Scientist: The target is the TrfB transcriptional repressor protein domain-containing protein from Acetobacteraceae.

Target sequence: MLWSIPSKGTKQPVRSEPVMNDTIIEEYASLVSQTVESRRRGRSLKAAIYEASRILGLTERRVRACLYREIRSVKVPEWLDVRARFASHLEAEARRHAAEADLLRARIEALRNEAA

Starting binder: MEETIKELKEEAKRIKETLVELFKMYDYYDKYGKSERDKRKKEEAKRAYNEFLPLYFESIEKIKELEKFLREKQ

Backbone model:
């Protein structure tokens, strides 16, 4: 008996058609909106949209459409690319943050060595 | 991603420890500092504290963003 060979979950479908499911569209728009919000510190909305478009590889028009929830469909390759770029953006921000903290910690360490 | 979250939490912990140390240095020189050098060290500790404090809050915000991303993937 070869019941151990059901075809369950072993292949990924070829994905070229647009996804129109509301849950996927909202997740997509949410990631784009979060990227815009991450760039709002000390910047105009227009500048934050520009930066988010560069980070995610989208046009400014597409970014704006996501902010206002005007997106009606998303192609699977686009969704996967934006998700990957968003993850990279979060990791790049973490690295920049750690580097800034390291520079300040070096100043403190120099102060401690002087006092010793 | 999960590894990045761990690293960021460890960094936040180190920043918090640094803030505690800077406060102790400020307090020490404020209470016992007599020389101009001691007064300068007090001000340096205060300045460094004010520079690190925003970094701590940014770490907390980035951790929240990463954890939200992971939750939404599940």
């Amino acid at each position: 008996m070869l019941w151990s060979i059901p075809s369950k979950g072993t292949k990924q479908p070829v994905r070229s058609e647009p996804v129109m499911n509301d849950t996927i569209i909202e997740e997509y728009a949410s990631l784009v909106s979060q990227t815009v919000e991450s760039r709002r510190r000390g910047r105009s909305l227009k500048a934050a949209i520009y930066e988010a478009s560069r980070i995610l590889g989208l046009t400014e028009r597409r970014v704006r459409a996501c902010l206002y929830r005007e997106i009606r469909s998303v192609k699977v390759p686009e969704w996967l690319d934006v998700r990957a770029r968003f993850a990279s953006h979060l990791e790049a921000e973490a690295r920049r943050h750690a580097a800034e903290a390291d520079l300040l910690r070096a100043r403190i360490e120099a102060l401690r060595n002087e006092a010793a | 991603m999960e590894e990045t979250i761990k690293e960021l939490k460890e960094e936040a912990k180190r920043i918090k420890e640094t803030l505690v140390e800077l406060f102790k240095m400020y307090d020490y020189y404020d209470k016992y500092g007599k020389s101009e050098r001691d007064k300068r060290k007090k001000e340096e500790a205060k300045r460094a504290y004010n520079e690190f404090l925003p970094l701590y809050f940014e770490s907390i915000e980035k951790i929240k963003e990463l954890e939200k991303f992971l939750r939404e993937k599940q």

Colleague: Every structure and outcome here is a computed view of the interface, not a laboratory measurement.

Scientist: What happens with the binder mutations E11K, L22I and K41T together?

Colleague: Predicted affinity is about the same. In helix 1, position 11 trades a salt bridge with target R105 for one with D102, and isoleucine keeps leucine's contact with target I108. In helix 2, threonine loses lysine's bridge to target E114. Gains and losses may cancel, and the starting binder remains the parent sequence.

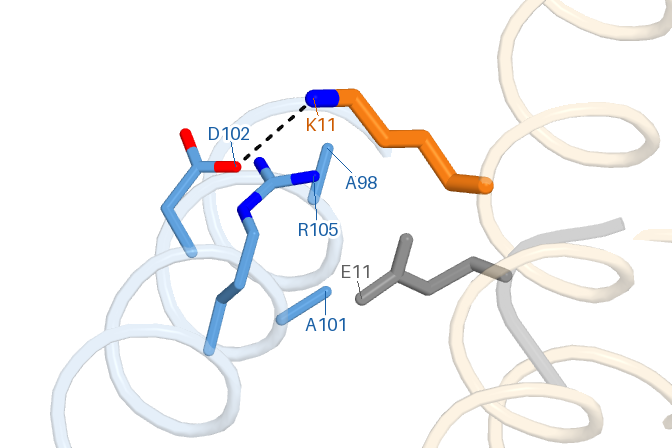
E11K beside target A98, A101, D102 and R105, with the old side chain gray, the new orange and target residues blue. Only one of the repeated predictions is pictured each time, with dashes for its possible hydrogen bonds; a bond that most other predictions lack is treated as absent in the text.

Scientist: What about K68E, in helix 2?

Colleague: The predicted effect is neutral. Neither side chain keeps a contact with the target, which probably explains why reversing the charge matters little. K68 stays.

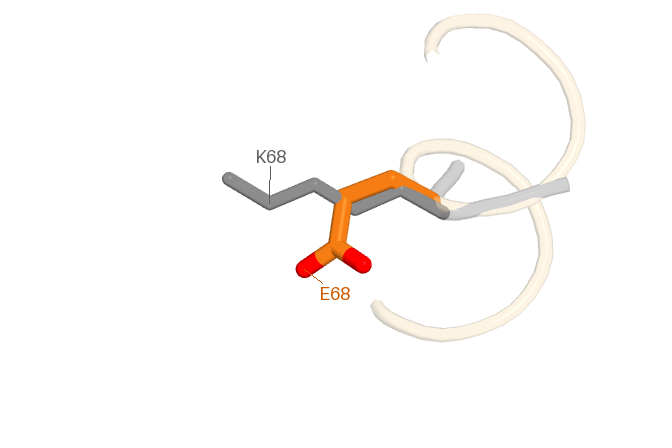
K68E, with no target residue near enough to draw.

Scientist: And R14F, F52L and F69R?

Colleague: That variant is a poorer predicted binder, so it is dropped. It removes a positive charge near target R105, but also two rings: F52 lies against target L104, R105 and I108, and F69 against target F86, A87 and L90. No reliable bound arrangement emerges, and this variant cannot separate the three effects.

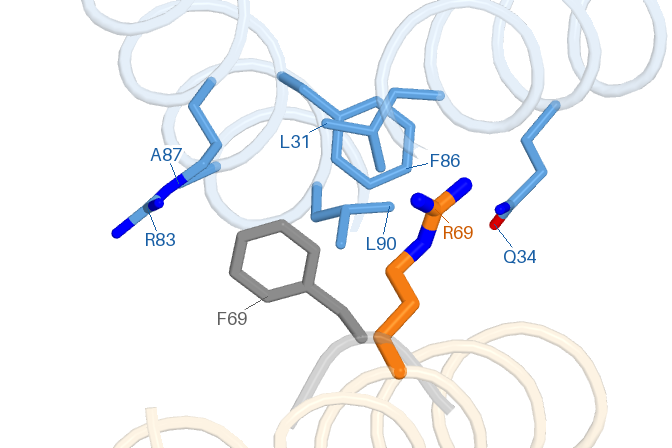
F69R overlaid on the parent's pose, with target L31, Q34, R83, F86, A87 and L90.

Scientist: How does E58D, in helix 2, fare?

Colleague: Predicted affinity is essentially unchanged. Glutamate bridges to target R41 but also sits near the negative target E100. The shorter aspartate gives up both and rests against target H97, perhaps an even trade. E58 remains.

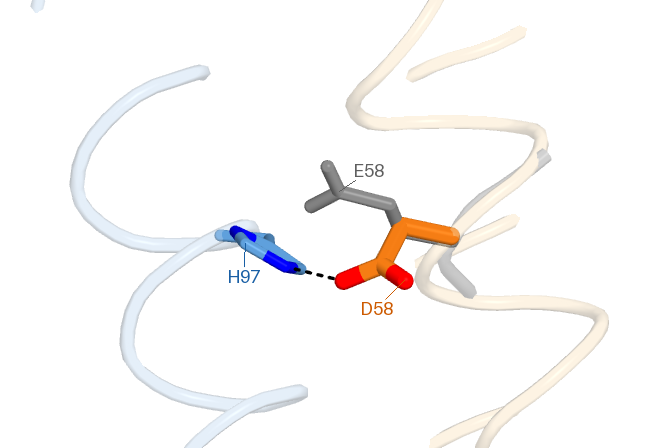
E58D beside target H97.

Scientist: Suppose we combine E11D, L55Y and S59T?

Colleague: The predicted effect is negative. In the parent sequence, E11 pairs with target R105, L55 fits against target H97, E100 and A101, and S59 hydrogen-bonds to that same histidine. Bulkier residues might crowd this patch, but the variant's placement is uncertain and no single mutation can be blamed. None is kept.

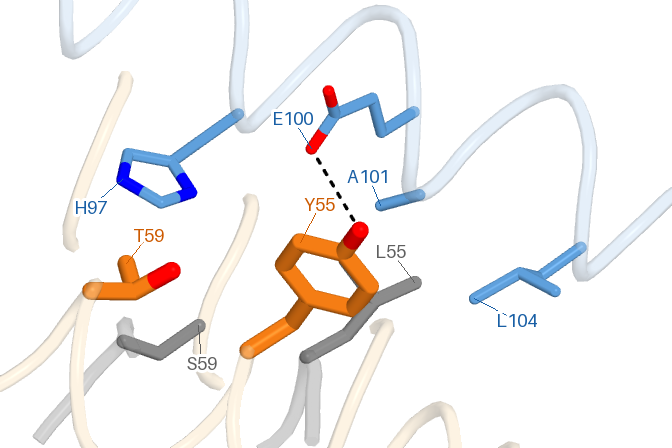
L55Y and S59T with target H97, E100, A101 and L104.

Scientist: What do L22P, F69Y and E72L do?

Colleague: Predicted affinity is lower, so the parent sequence stands. Proline may disrupt helix 1 where leucine meets target I108, and tyrosine adds a hydroxyl at a largely nonpolar patch. Position 72 originally only grazes target E27. Without a dependable model of this complex, the cause stays open.

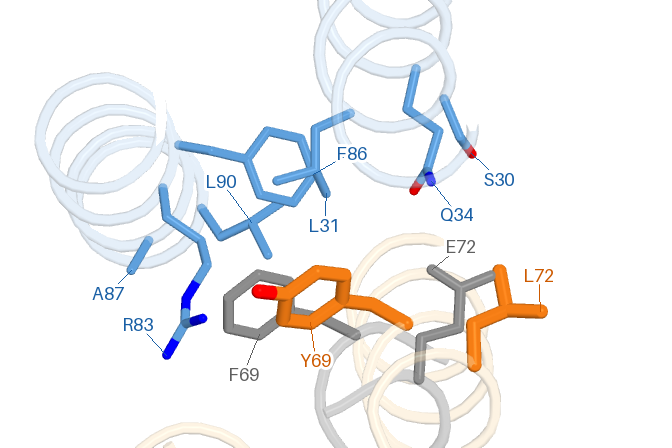
F69Y and E72L overlaid on the parent's pose, with target residues including L31, F86 and L90.

Scientist: And E51T alone?

Colleague: It gives a poorer predicted binder and is set aside. From helix 2, glutamate lies along target L104 and forms a salt bridge with R107. Short, uncharged threonine cannot make that bridge, a plausible cause, though its own contacts are unresolved.

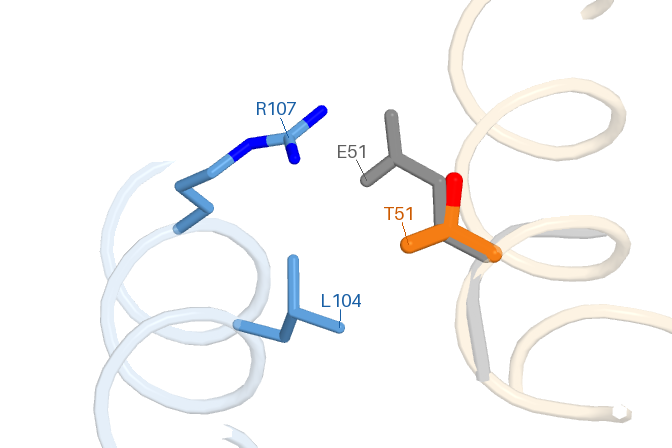
E51T overlaid on the parent's pose, with target L104 and R107.

Scientist: What about F69R by itself?

Colleague: The predicted effect is negative, so F69 stays. Near the end of helix 2, its ring covers target F86, A87 and L90. The variant has no convincing placement, but arginine's charge would presumably be costly to bury there.

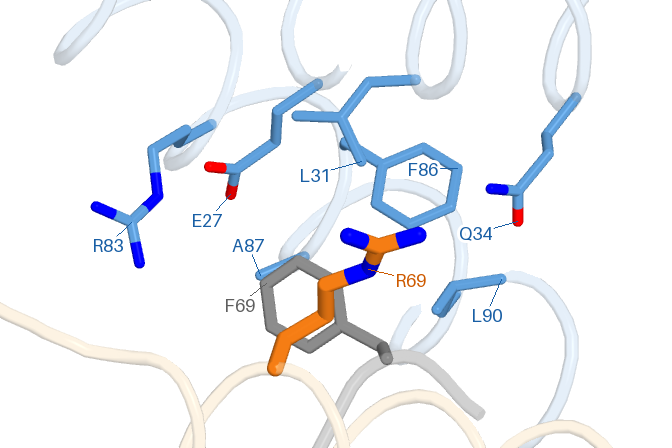
F69R with target residues including R83, F86, A87 and L90.

Scientist: And the opposite charge, F69E?

Colleague: Predicted affinity is again lower than the parent's, and the new contacts cannot be assigned. Since either charge hurts, the patch around target F86 probably needs a nonpolar partner. Phenylalanine is retained.

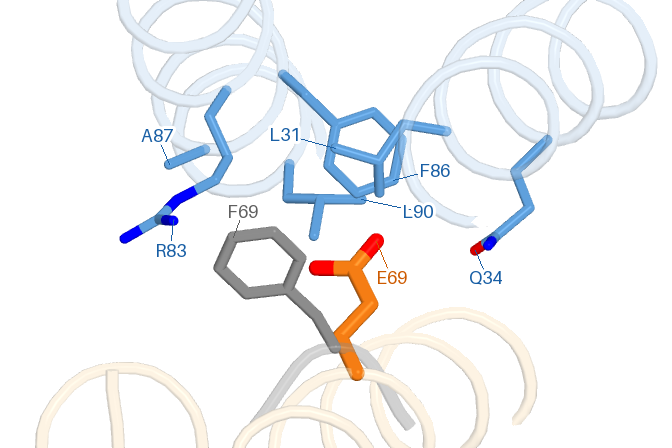
F69E overlaid on the parent's pose, with target residues including F86, A87 and L90.

Scientist: What does E72M do, one helical turn along?

Colleague: It makes a better predicted binder. Glutamate only brushes target E27, whereas methionine settles against both E27 and L31. A flexible, uncharged chain likely suits this mix of acidic and hydrophobic neighbors. This variant becomes the parent sequence.

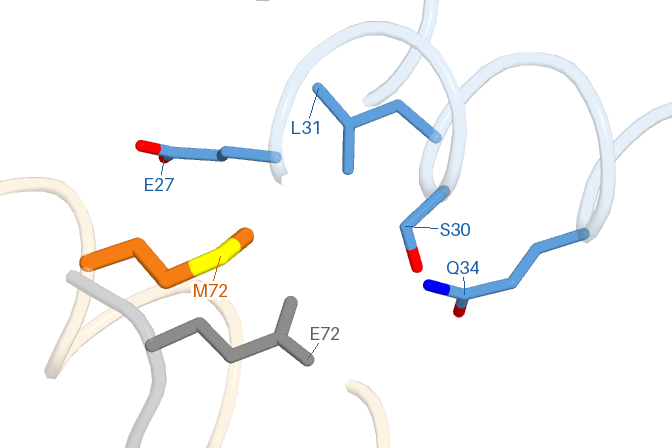
E72M with target E27, S30, L31 and Q34.

Scientist: How about E65F, on the same helix?

Colleague: Predicted affinity is far lower, and E65 stays. Glutamate sits near the like-charged target E93, so replacing it might seem helpful, yet the variant cannot be placed with confidence. The contacts do not explain this large loss.

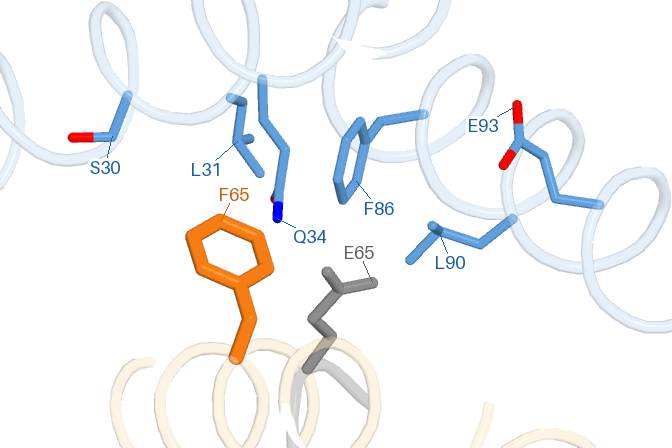
E65F with target S30, L31, Q34, F86, L90 and E93.

Scientist: And E21R, in helix 1?

Colleague: Here the predicted effect is negative. A salt bridge with target R112 becomes a pair of neighboring positive charges, which probably repel. Binder M25 also shifts its contact from target L111 to R112. The parent sequence keeps E21.

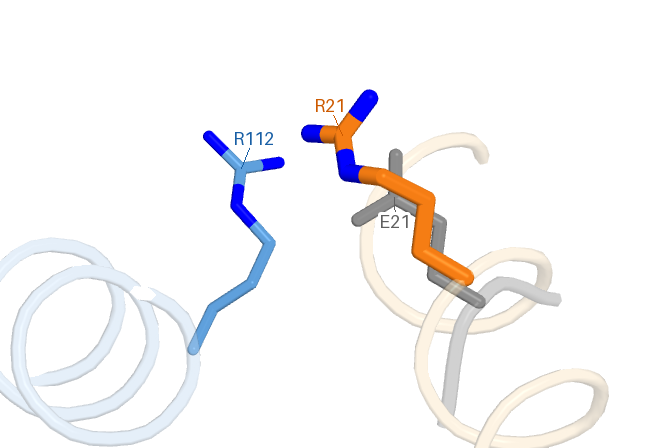
E21R beside target R112.

Scientist: What comes of F23A, A48L and K73M together?

Colleague: Predicted affinity is higher, and all three carry forward. In helix 2, A48 hardly reaches target I108, while leucine presses against both R107 and I108. Methionine at 73 turns a glancing contact with target R83 into packing. Position 23, in helix 1, has no lasting target contact either way. Fuller packing may explain the gain, but no mutation is isolated.

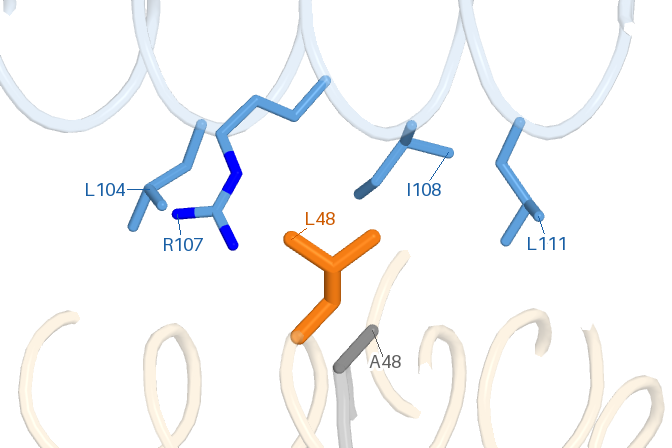
A48L with target L104, R107, I108 and L111.

Scientist: What about L66N, in helix 2?

Colleague: The predicted effect is positive, so it joins the parent sequence. Polar asparagine touches target L90 as leucine does, while binder M1 and T4 lose interactions with target E91. Those contacts offer no clear reason for the improvement.

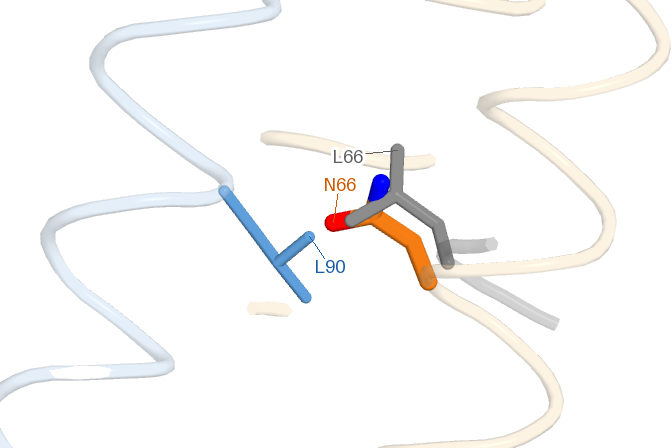
L66N beside target L90.

Scientist: How does F52Y compare?

Colleague: It is a comparable predicted binder and is not adopted. From the middle of helix 2, phenylalanine contacts target A101, L104, R105 and I108, while tyrosine retains only L104. The ring may preserve enough packing, though the contacts alone would suggest a loss.

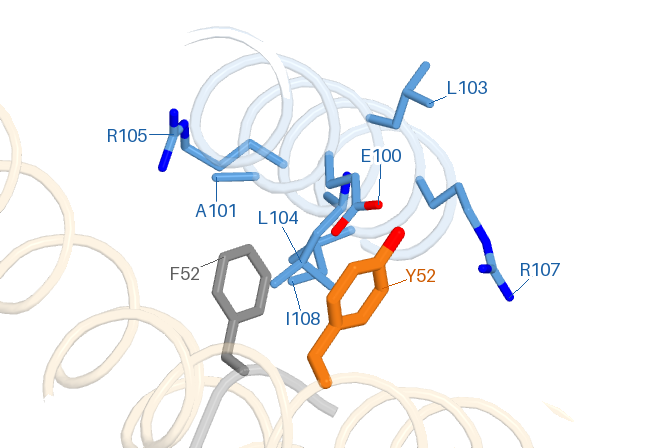
F52Y with target residues including A101, L104, R105 and I108.

Scientist: And E58L?

Colleague: Predicted affinity holds about level, so E58 remains. Leucine keeps the contact with target H97 and removes a negative charge near target E100. With aspartate also tolerated, charge seems unimportant at this position.

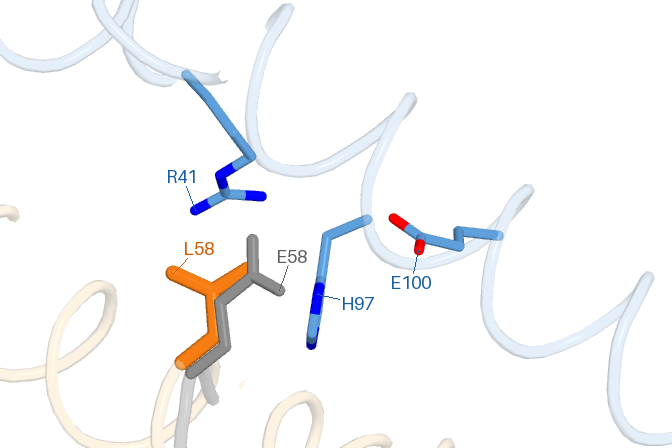
E58L with target R41, H97 and E100.

Scientist: Which design is best overall?

Colleague: The one carrying F23A, A48L, L66N, E72M and K73M, a far better predicted binder than the start, with a confidently modelled interface.

Final binder: MEETIKELKEEAKRIKETLVELAKMYDYYDKYGKSERDKRKKEEAKRLYNEFLPLYFESIEKIKENEKFLRMMQ

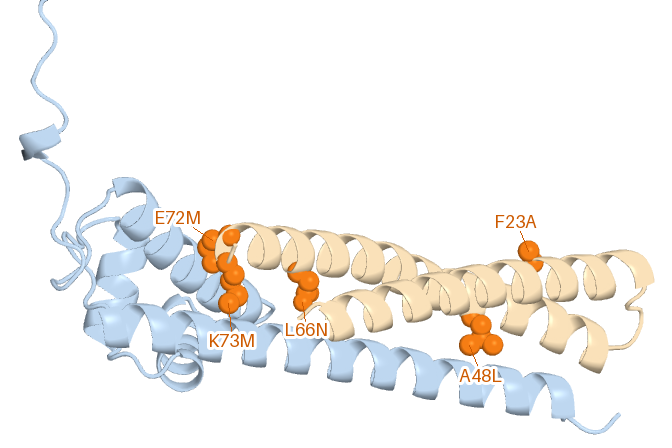
The final complex, with the target pale blue, the binder pale orange and side chains that differ from the start as orange spheres.

Scientist: So what does this target want from a binder?

Colleague: The predictions favor nonpolar side chains along its helical surface: binder L22, L48, F52 and L55 against the target stretch from H97 to I108, F69 on target F86, A87 and L90, and M72 on target E27 and L31. They also favor glutamates at binder 21 and 51, opposite target R112 and R107, and, for unclear reasons, asparagine over leucine at 66.

Binder positions 58 and 68 appear tolerant. The predictions argue against a charge at 69, arginine at 21, threonine at 51 and especially phenylalanine at 65, so added hydrophobic bulk is expected to help only at particular sites.